Biochemist: What surface does this minibinder cover on its target, a bacterial HTH hxlR-type domain-containing protein?

The target sequence is MMNYLARRNLVHNCPLTATWAAIGGKWKMTIIYWLAETPRHFAALRRKLNDVSDGISEKVLTQQLSELVADGIITRRSTGAIPAPVVYSLSEYGNSVLPMLEAVKVWGARHLERTRAASGNAQGEMSCMAVRSLEDGLIIQR

The starting binder is SLKEEFEEFKEKARKDGVSEEAFDEMFAMAKASFKKYFPEVSDEEAYPDSMLLLMDNYDYYLEEYKKKQQ

Computed backbone of the complex, before any changes:
């Protein structure tokens, strides 16, 4: 069987499709955002994802993390004195995704506002994390 | 999946001569190690972290097990 990266490259040569394959879907963008805040062990990351959604199973989170590692977007490593817990962190390459994710959030907020106006519903609270940096304008809202 | 990865890791350890009983004890040691770092995390929530901890620190736990068997 072809490896993960080779299979993705054979199916899609379009930059937009390549982006979707690497970070698309329900969970990967949100995982990247939480790891941008700080490296996290598995249980901590799962808790953050469950706070903003109906929840992610351990099986699904494992698969998402494995794919992000395989694509070089995050790293999995033990740091500190042995034995040290495994944490996931953004790689240097993974940090390069963050400006695009901010643009995606801005567009999504506009789309949510348009959808609420068309349906006549009162303005609802956004369910995904709104991030405002404590040092660079990111602040985490609950 | 991590469960599949862990089972493959366990099978490789068995082929290298580590009994299932020894492996289970090493896993118990890894669970205790994670609990020392994050005592507020329940054992159920920490199960994936414990699997990762054992796999990434395997040589350490194998040596600790051997010391206990003296």
């Amino acid at each position: 069987m072809m490896n993960y990266l080779a299979r993705r490259n054979l199916v899609h040569n379009c930059p937009l499709t390549a982006t979707w394959a690497a970070i698309g879907g329900k969970w990967k963008m949100t995982i990247i955002y939480w790891l941008a805040e700080t490296p996290r062990h598995f249980a901590a990351l799962r808790r953050k994802l469950n706070d903003v959604s109906d929840g992610i199973s351990e099986k699904v989170l494992t698969q998402q993390l494995s794919e992000l590692v395989a694509d070089g977007i995050i790293t999995r490593r033990s740091t500190g004195a042995i034995p040290a817990p495994v944490v996931y962190s953004l790689s240097e390459y993974g940090n390069s995704v963050l400006p695009m994710l901010e643009a995606v959030k801005v567009w999504g907020a506009r789309h949510l506002e348009r959808t609420r106006a068309a349906s006549g519903n009162a303005q609802g609270e956004m369910s995904c994390m709104a991030v405002r940096s404590l040092e660079d304008g990111l602040i985490i809202q609950r | 999946s991590l469960k599949e990865e862990f089972e493959e890791f366990k099978e490789k350890a068995r082929k290298d001569g580590v009994s299932e009983e020894a492996f289970d004890e090493m896993f118990a040691m890894a669970k205790a190690s994670f609990k020392k770092y994050f005592p507020e995390v329940s054992d159920e929530e920490a199960y994936p972290d414990s699997m990762l901890l054992l796999m990434d620190n395997y040589d350490y736990y194998l040596e600790e097990y051997k010391k206990k068997q003296q």

Structural biologist: It covers the target's H41 and the helix beginning at F42, helical residues E58 and T62, strand residue R76, and a proline-rich loop from I82 to V86. Binder helix 3 supplies most contacts. All structures and outcomes here are model predictions, untested by experiment. Each round is compared with the parent, the best design so far.

Biochemist: What does D49Y do?

Structural biologist: It brings a large predicted loss. Binder D49, in helix 3, lies against target H41 and F42 and hydrogen-bonds to the backbone of F42 and A43. Aspartate suits the exposed amides at a helix's start, an arrangement tyrosine probably cannot reproduce. The variant has no reliable placement.

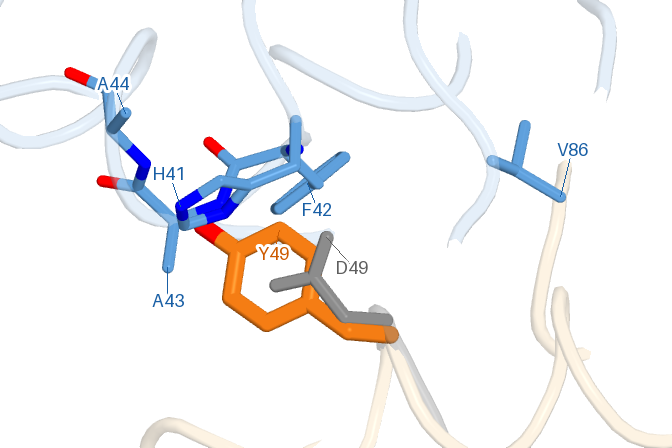
D49Y overlaid on the parent's pose near target H41, F42 and A43, with the old side chain gray, the new one orange and target residues blue. The close-ups each come from a single predicted structure, whose polar contacts are dashed; the discussion ignores those that don't recur across predictions.

Biochemist: And P48N+D49N?

Structural biologist: That ranks far lower, with docking uncertain. Binder P48, also in helix 3, touches target F42 and E58. The pair replaces its nonpolar ring and removes the charge at 49, and either change could be responsible.

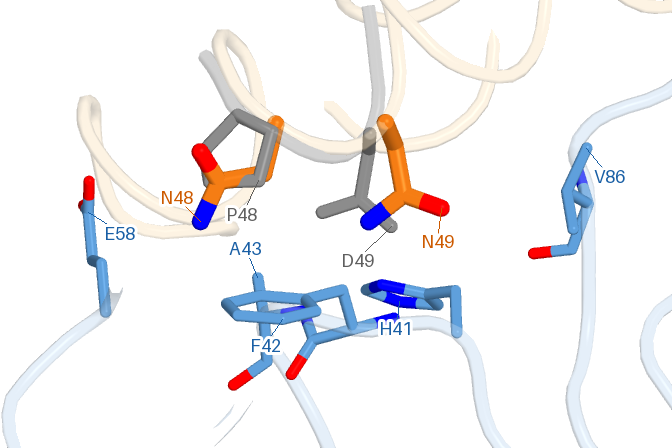
P48N+D49N overlaid on the parent's pose near target H41, F42, A43 and E58.

Biochemist: How does L52K fare?

Structural biologist: The predicted loss is large, and the pose unresolved. Binder L52, in helix 3, nestles against target R76, V86 and Y88. Lysine would put a positive charge beside an arginine, in a spot that seems to favor hydrocarbon.

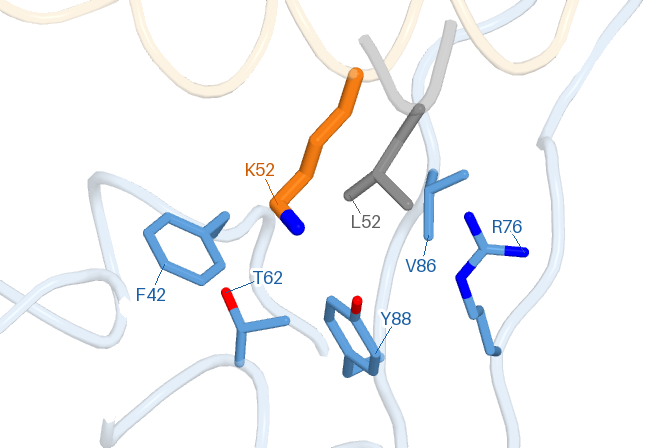
L52K with target R76, V86 and Y88.

Biochemist: What about F34T+V41W?

Structural biologist: It ranks far lower and cannot be placed dependably. Binder F34, in helix 2, rests against target H41 and P85, while loop residue V41 only grazes target H41, A43 and R47. Threonine may cover too little, or tryptophan may crowd the interface.

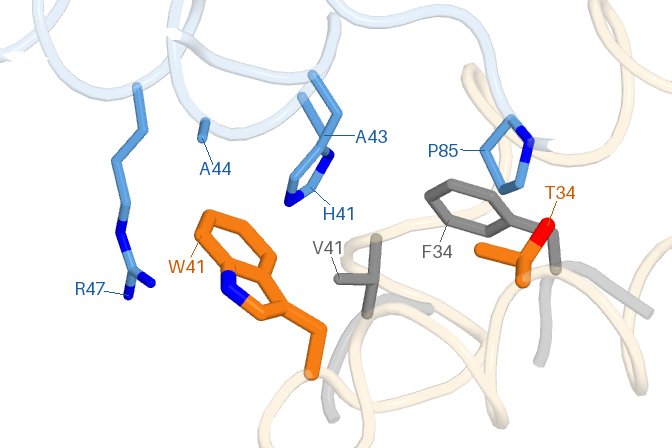
F34T+V41W with target H41, A43, R47 and P85.

Biochemist: What happens with P48I?

Structural biologist: A predicted gain makes it the new parent. Isoleucine keeps proline's contacts with target F42 and E58, and its branched hydrocarbon plausibly fits the aromatic ring better. Binder D49 adds a hydrogen bond to target H41, although binder E5 loses its salt bridge to target R76, and binder L52 loses touch with R76 and Y88.

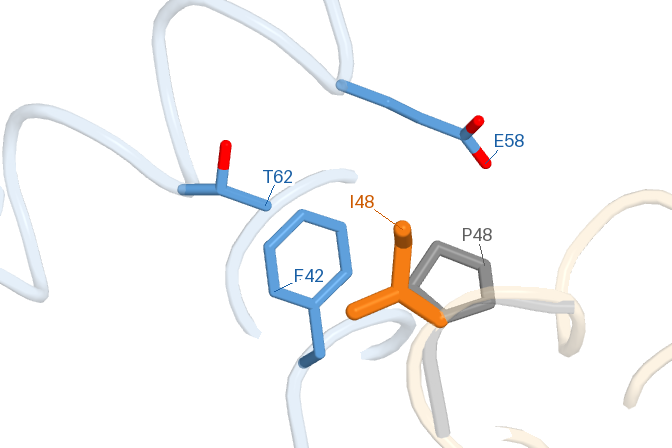
P48I with target F42, E58 and T62.

Biochemist: And L52F+L53W?

Structural biologist: This pair ranks far lower, without a trustworthy pose. In helix 3, binder L52 meets target V86, and L53 meets target P83 and A84. Two aromatic rings may be too bulky here, but their effects cannot be separated.

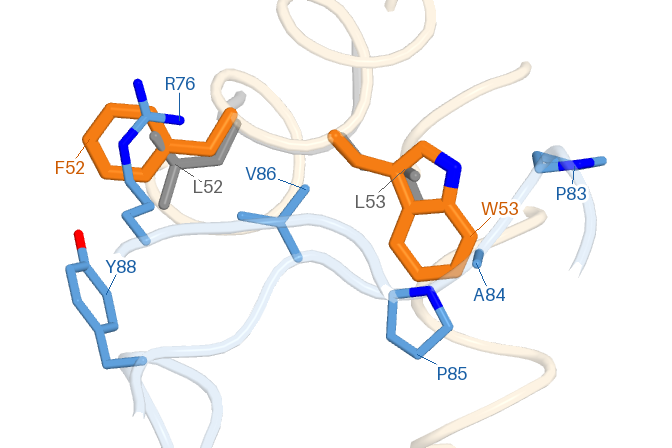
L52F+L53W with target P83, A84 and V86.

Biochemist: Where does F38D land?

Structural biologist: It ranks higher and is carried forward. In the binder loop after helix 2, phenylalanine leaned on target H41 and P85. Aspartate still touches H41, now hydrogen-bonds to it, and forms a salt bridge with target R47, so charge pairing probably explains the gain. Binder E5 and L52 regain target R76, while binder I48, D49 and D56 lose, respectively, the E58 contact, H41 hydrogen bond and R76 salt bridge.

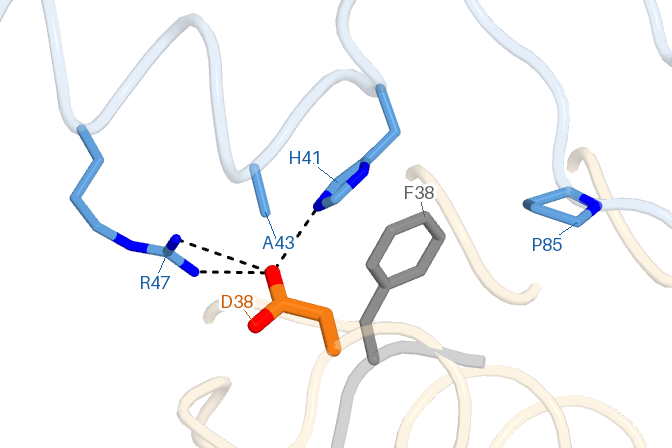
F38D with target H41, R47 and P85.

Biochemist: Does L53I change anything?

Structural biologist: The ranking is essentially unchanged, so leucine stays. Isoleucine keeps the contacts with target P83 and A84 and adds P85. The two similarly sized side chains apparently serve this loop equally well.

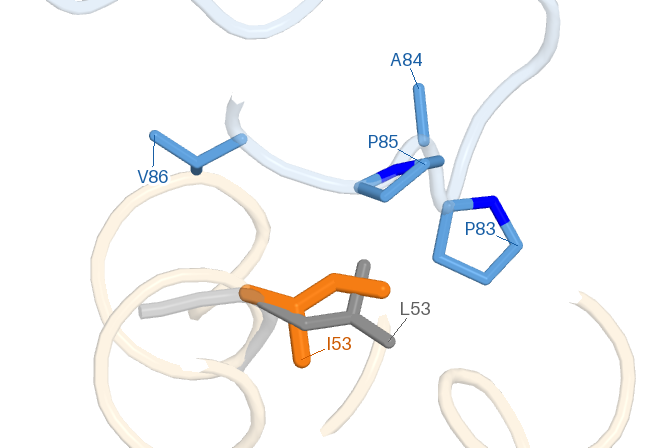
L53I with target P83, A84 and P85.

Biochemist: How about S33T+E45K?

Structural biologist: A large predicted loss follows, and the placement is doubtful. Binder S33, in helix 2, just brushes target P83, and E45, in helix 3, skims target A43, R47 and E58. Such faint contacts explain little. Lysine might be repelled by target R46 and R47, but threonine could also contribute.

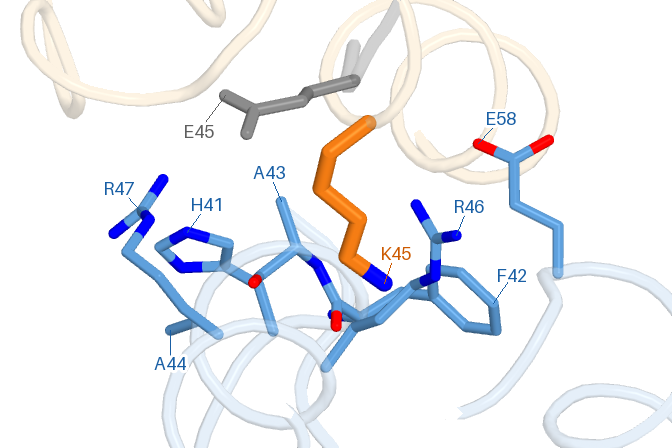
E45K overlaid on the parent's pose near target R46, R47 and E58.

Biochemist: And Y37N?

Structural biologist: It ranks lower. Binder Y37, in helix 2, lies against target P85, which asparagine hardly reaches, and binder D38 loses its close packing with target H41. A short polar side chain is probably poor cover for proline's nonpolar ring.

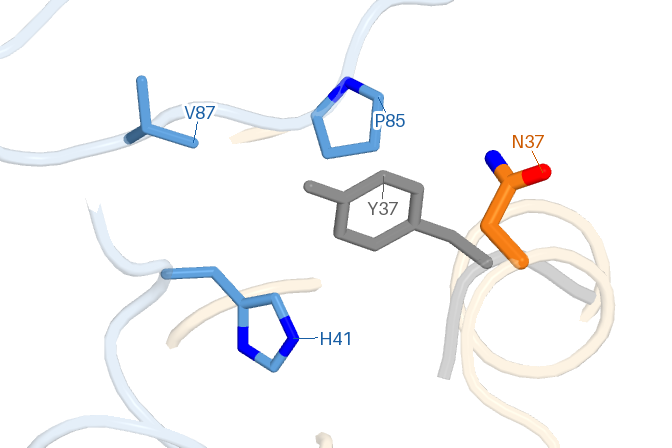
Y37N with target H41 and P85.

Biochemist: What comes of I48S+Y61H?

Structural biologist: The prediction is a large loss, with no clear binding arrangement. Binder I48 contacts target F42 and T62 in this parent, and Y61, further along helix 3, contacts target P83. Both replacements offer less nonpolar surface, so either could matter.

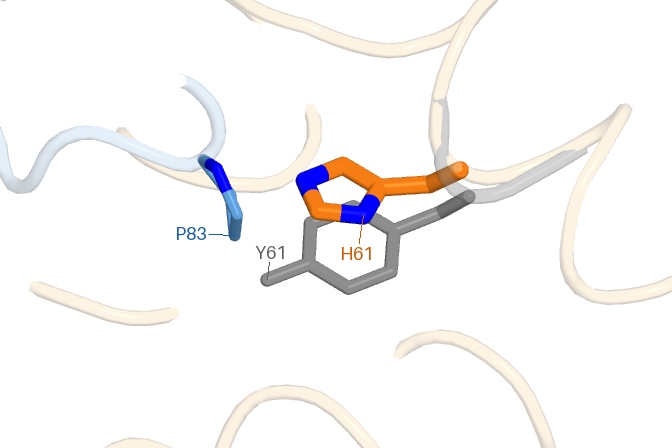
Y61H overlaid on the parent's pose beside target P83.

Biochemist: What does F34M do?

Structural biologist: It ranks level with the parent and is not kept. Methionine retains phenylalanine's contact with target H41 and also reaches P85, suggesting that a ring is optional. Other contacts shift both ways: binder E40 gains a backbone hydrogen bond with target R47, for example, while binder D38 loses its salt bridge there.

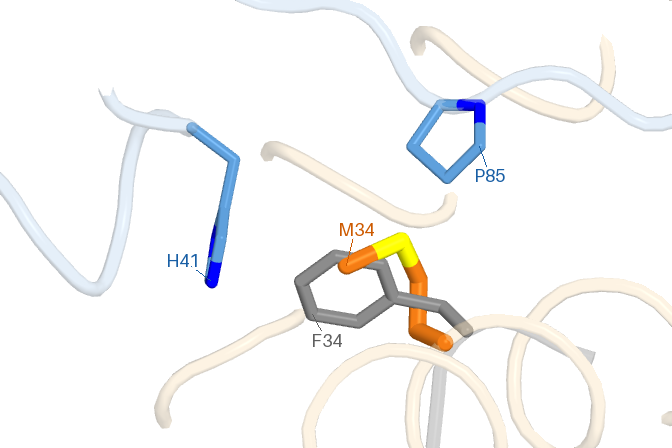
F34M with target H41 and P85.

Biochemist: And E45D?

Structural biologist: There is no appreciable predicted change, so glutamate remains. The shorter acid exchanges glancing contacts with target A43, R47 and E58 for a salt bridge to target R46. The contacts don't explain why that brings no benefit.

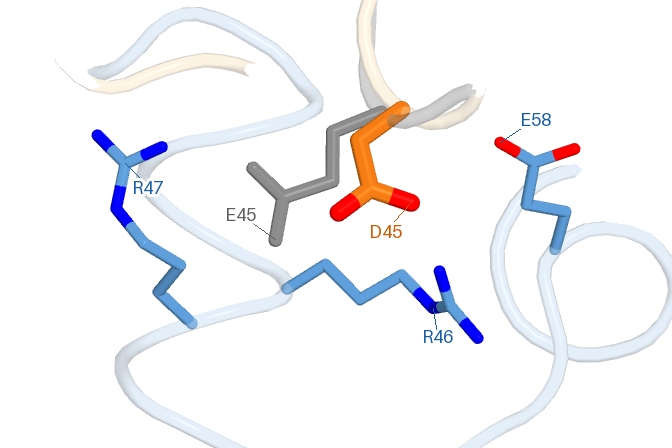
E45D with target R46, R47 and E58.

Biochemist: How does Y37L+L53K fare?

Structural biologist: It ranks higher and becomes the parent. Binder L37 preserves tyrosine's contact with target P85. At binder position 53, leucine's contacts with target P83 and A84 give way to lysine lying along P85 and hydrogen-bonding to the P83 backbone. Lysine offers both a hydrocarbon stem and a donor for a backbone carbonyl. Binder D56 also gains a hydrogen bond to target S78. Neither edit appears alone, so the credit belongs to the pair.

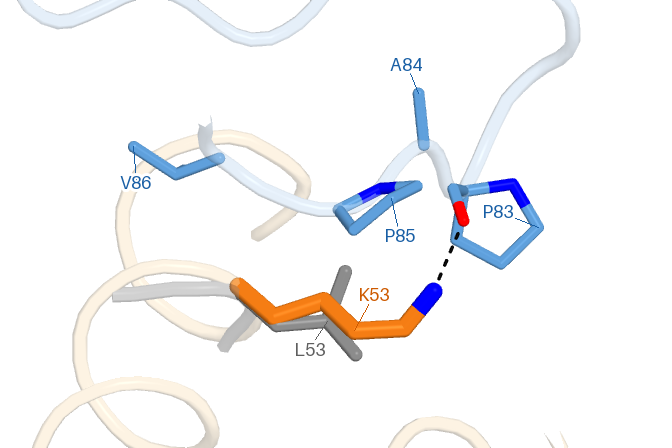
L53K with target P83, A84 and P85.

Biochemist: What about L52N?

Structural biologist: It gives a large predicted loss and no credible pose. Binder L52 sits against target R76 and V86. Since neutral asparagine fares badly as lysine did, the likely shared problem is losing leucine's nonpolar fit.

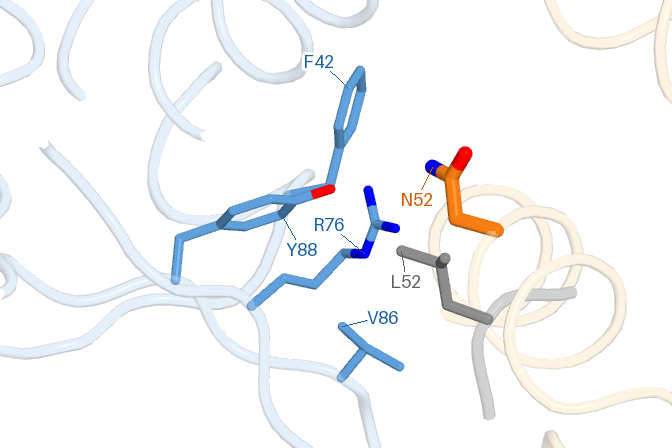
L52N with target R76 and V86.

Biochemist: And D38K?

Structural biologist: It ranks far lower, with its position on the target uncertain. Binder D38 hydrogen-bonds to target H41 and pairs with R47. Lysine would presumably turn that attraction to the arginine into repulsion.

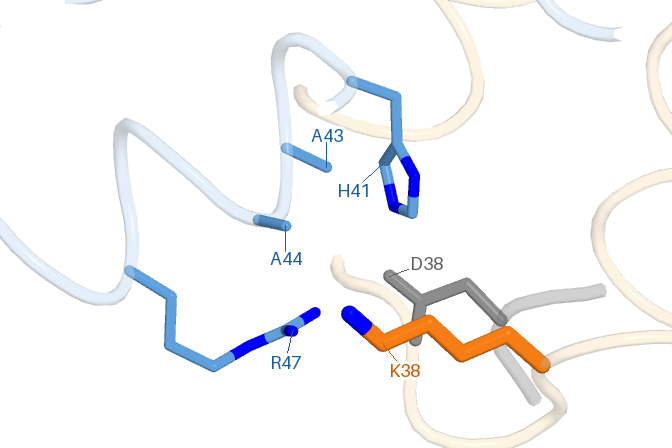
D38K overlaid on the parent's pose near target H41 and R47.

Biochemist: What does D38L show?

Structural biologist: Another large predicted loss, again without dependable docking. Leucine can form neither the hydrogen bond to target H41 nor the salt bridge to R47, so avoiding positive charge seems insufficient. Phenylalanine did support a pose in earlier parents, perhaps through its broader contact with H41 and P85.

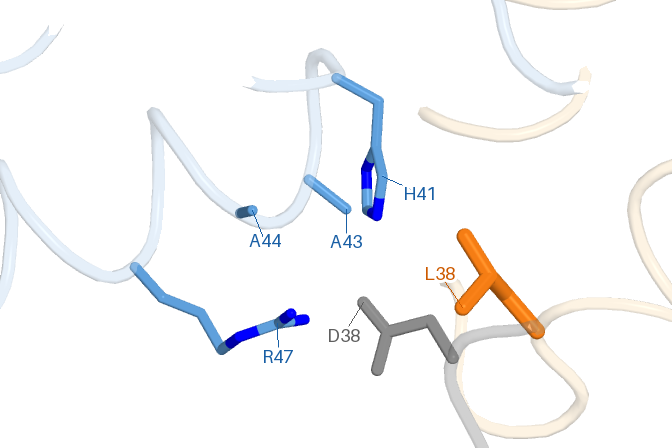
D38L with target H41 and R47.

Biochemist: How does I48N do?

Structural biologist: It ranks lower. Isoleucine touches target F42 and T62; asparagine still meets F42 and hydrogen-bonds to T62, while binder L2, in helix 1, loses its T62 contact. The new bond apparently fails to compensate for weaker nonpolar packing.

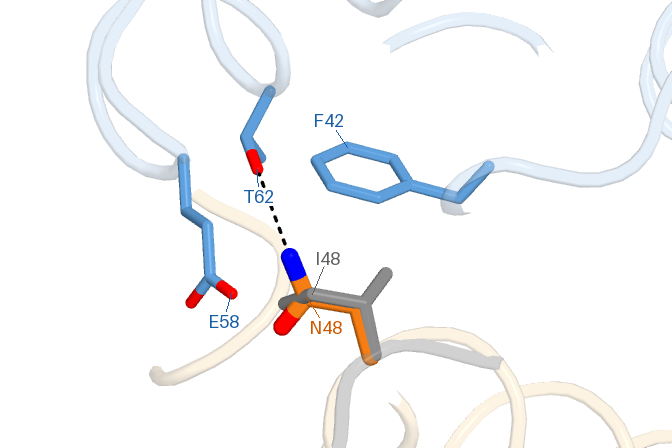
I48N with target F42 and T62.

Biochemist: And E45D on this parent?

Structural biologist: The ranking again holds steady, and the edit is left out. Where glutamate grazes target A43 and E58, aspartate contacts F42, A43 and R46, forming a salt bridge with R46. Binder V41 reaches target A43 and binder E44 pairs with R46, but E44 also nears the like-charged target E58, and binder I48 loses T62. These changes may cancel.

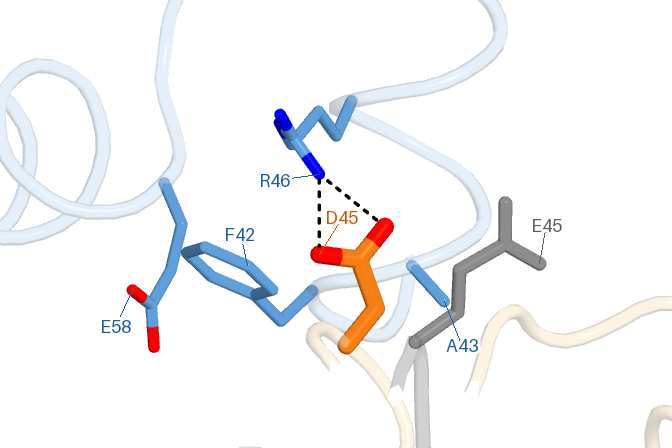
E45D with target F42, A43, R46 and E58.

Biochemist: Which design is best overall?

Structural biologist: The one carrying Y37L+F38D+P48I+L53K. It ranks far higher than the start and has a confidently predicted interface.

Its sequence is SLKEEFEEFKEKARKDGVSEEAFDEMFAMAKASFKKLDPEVSDEEAYIDSMLKLMDNYDYYLEEYKKKQQ

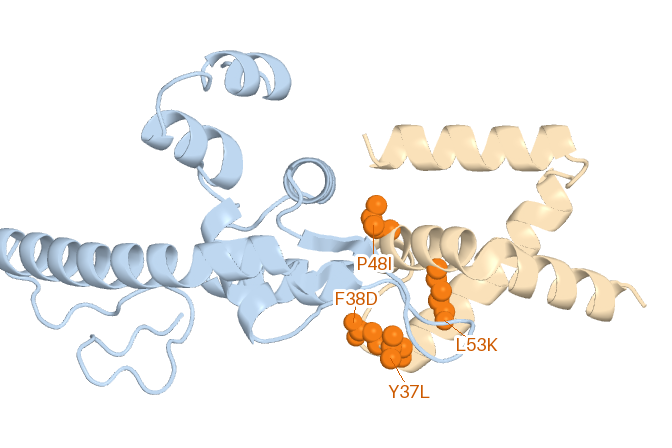
The final complex, with the target pale blue, the binder pale orange and side chains differing from the start as orange spheres.

Biochemist: So what does this target want from a binder?

Structural biologist: The predictions favor two aspartates: binder D49 against the backbone of target F42 and A43, and binder D38 beside target H41 and R47. They also favor nonpolar packing, with isoleucine at binder position 48 against target F42, leucine at 52 against R76 and V86, and phenylalanine or methionine at 34 against H41.

Along the target's proline-rich loop, they favor binder L37 and K53 together, covering P85 and bonding to the P83 backbone. Binder D56, N57, Y60 and Y61 extend that interface, though none is varied alone. Either acid serves at 45.

The clearest things to avoid in the binder are tyrosine at 49, lysine or leucine at 38, lysine or asparagine at 52, and asparagine at 37 or 48. An added hydrogen bond or salt bridge does not by itself ensure a predicted gain.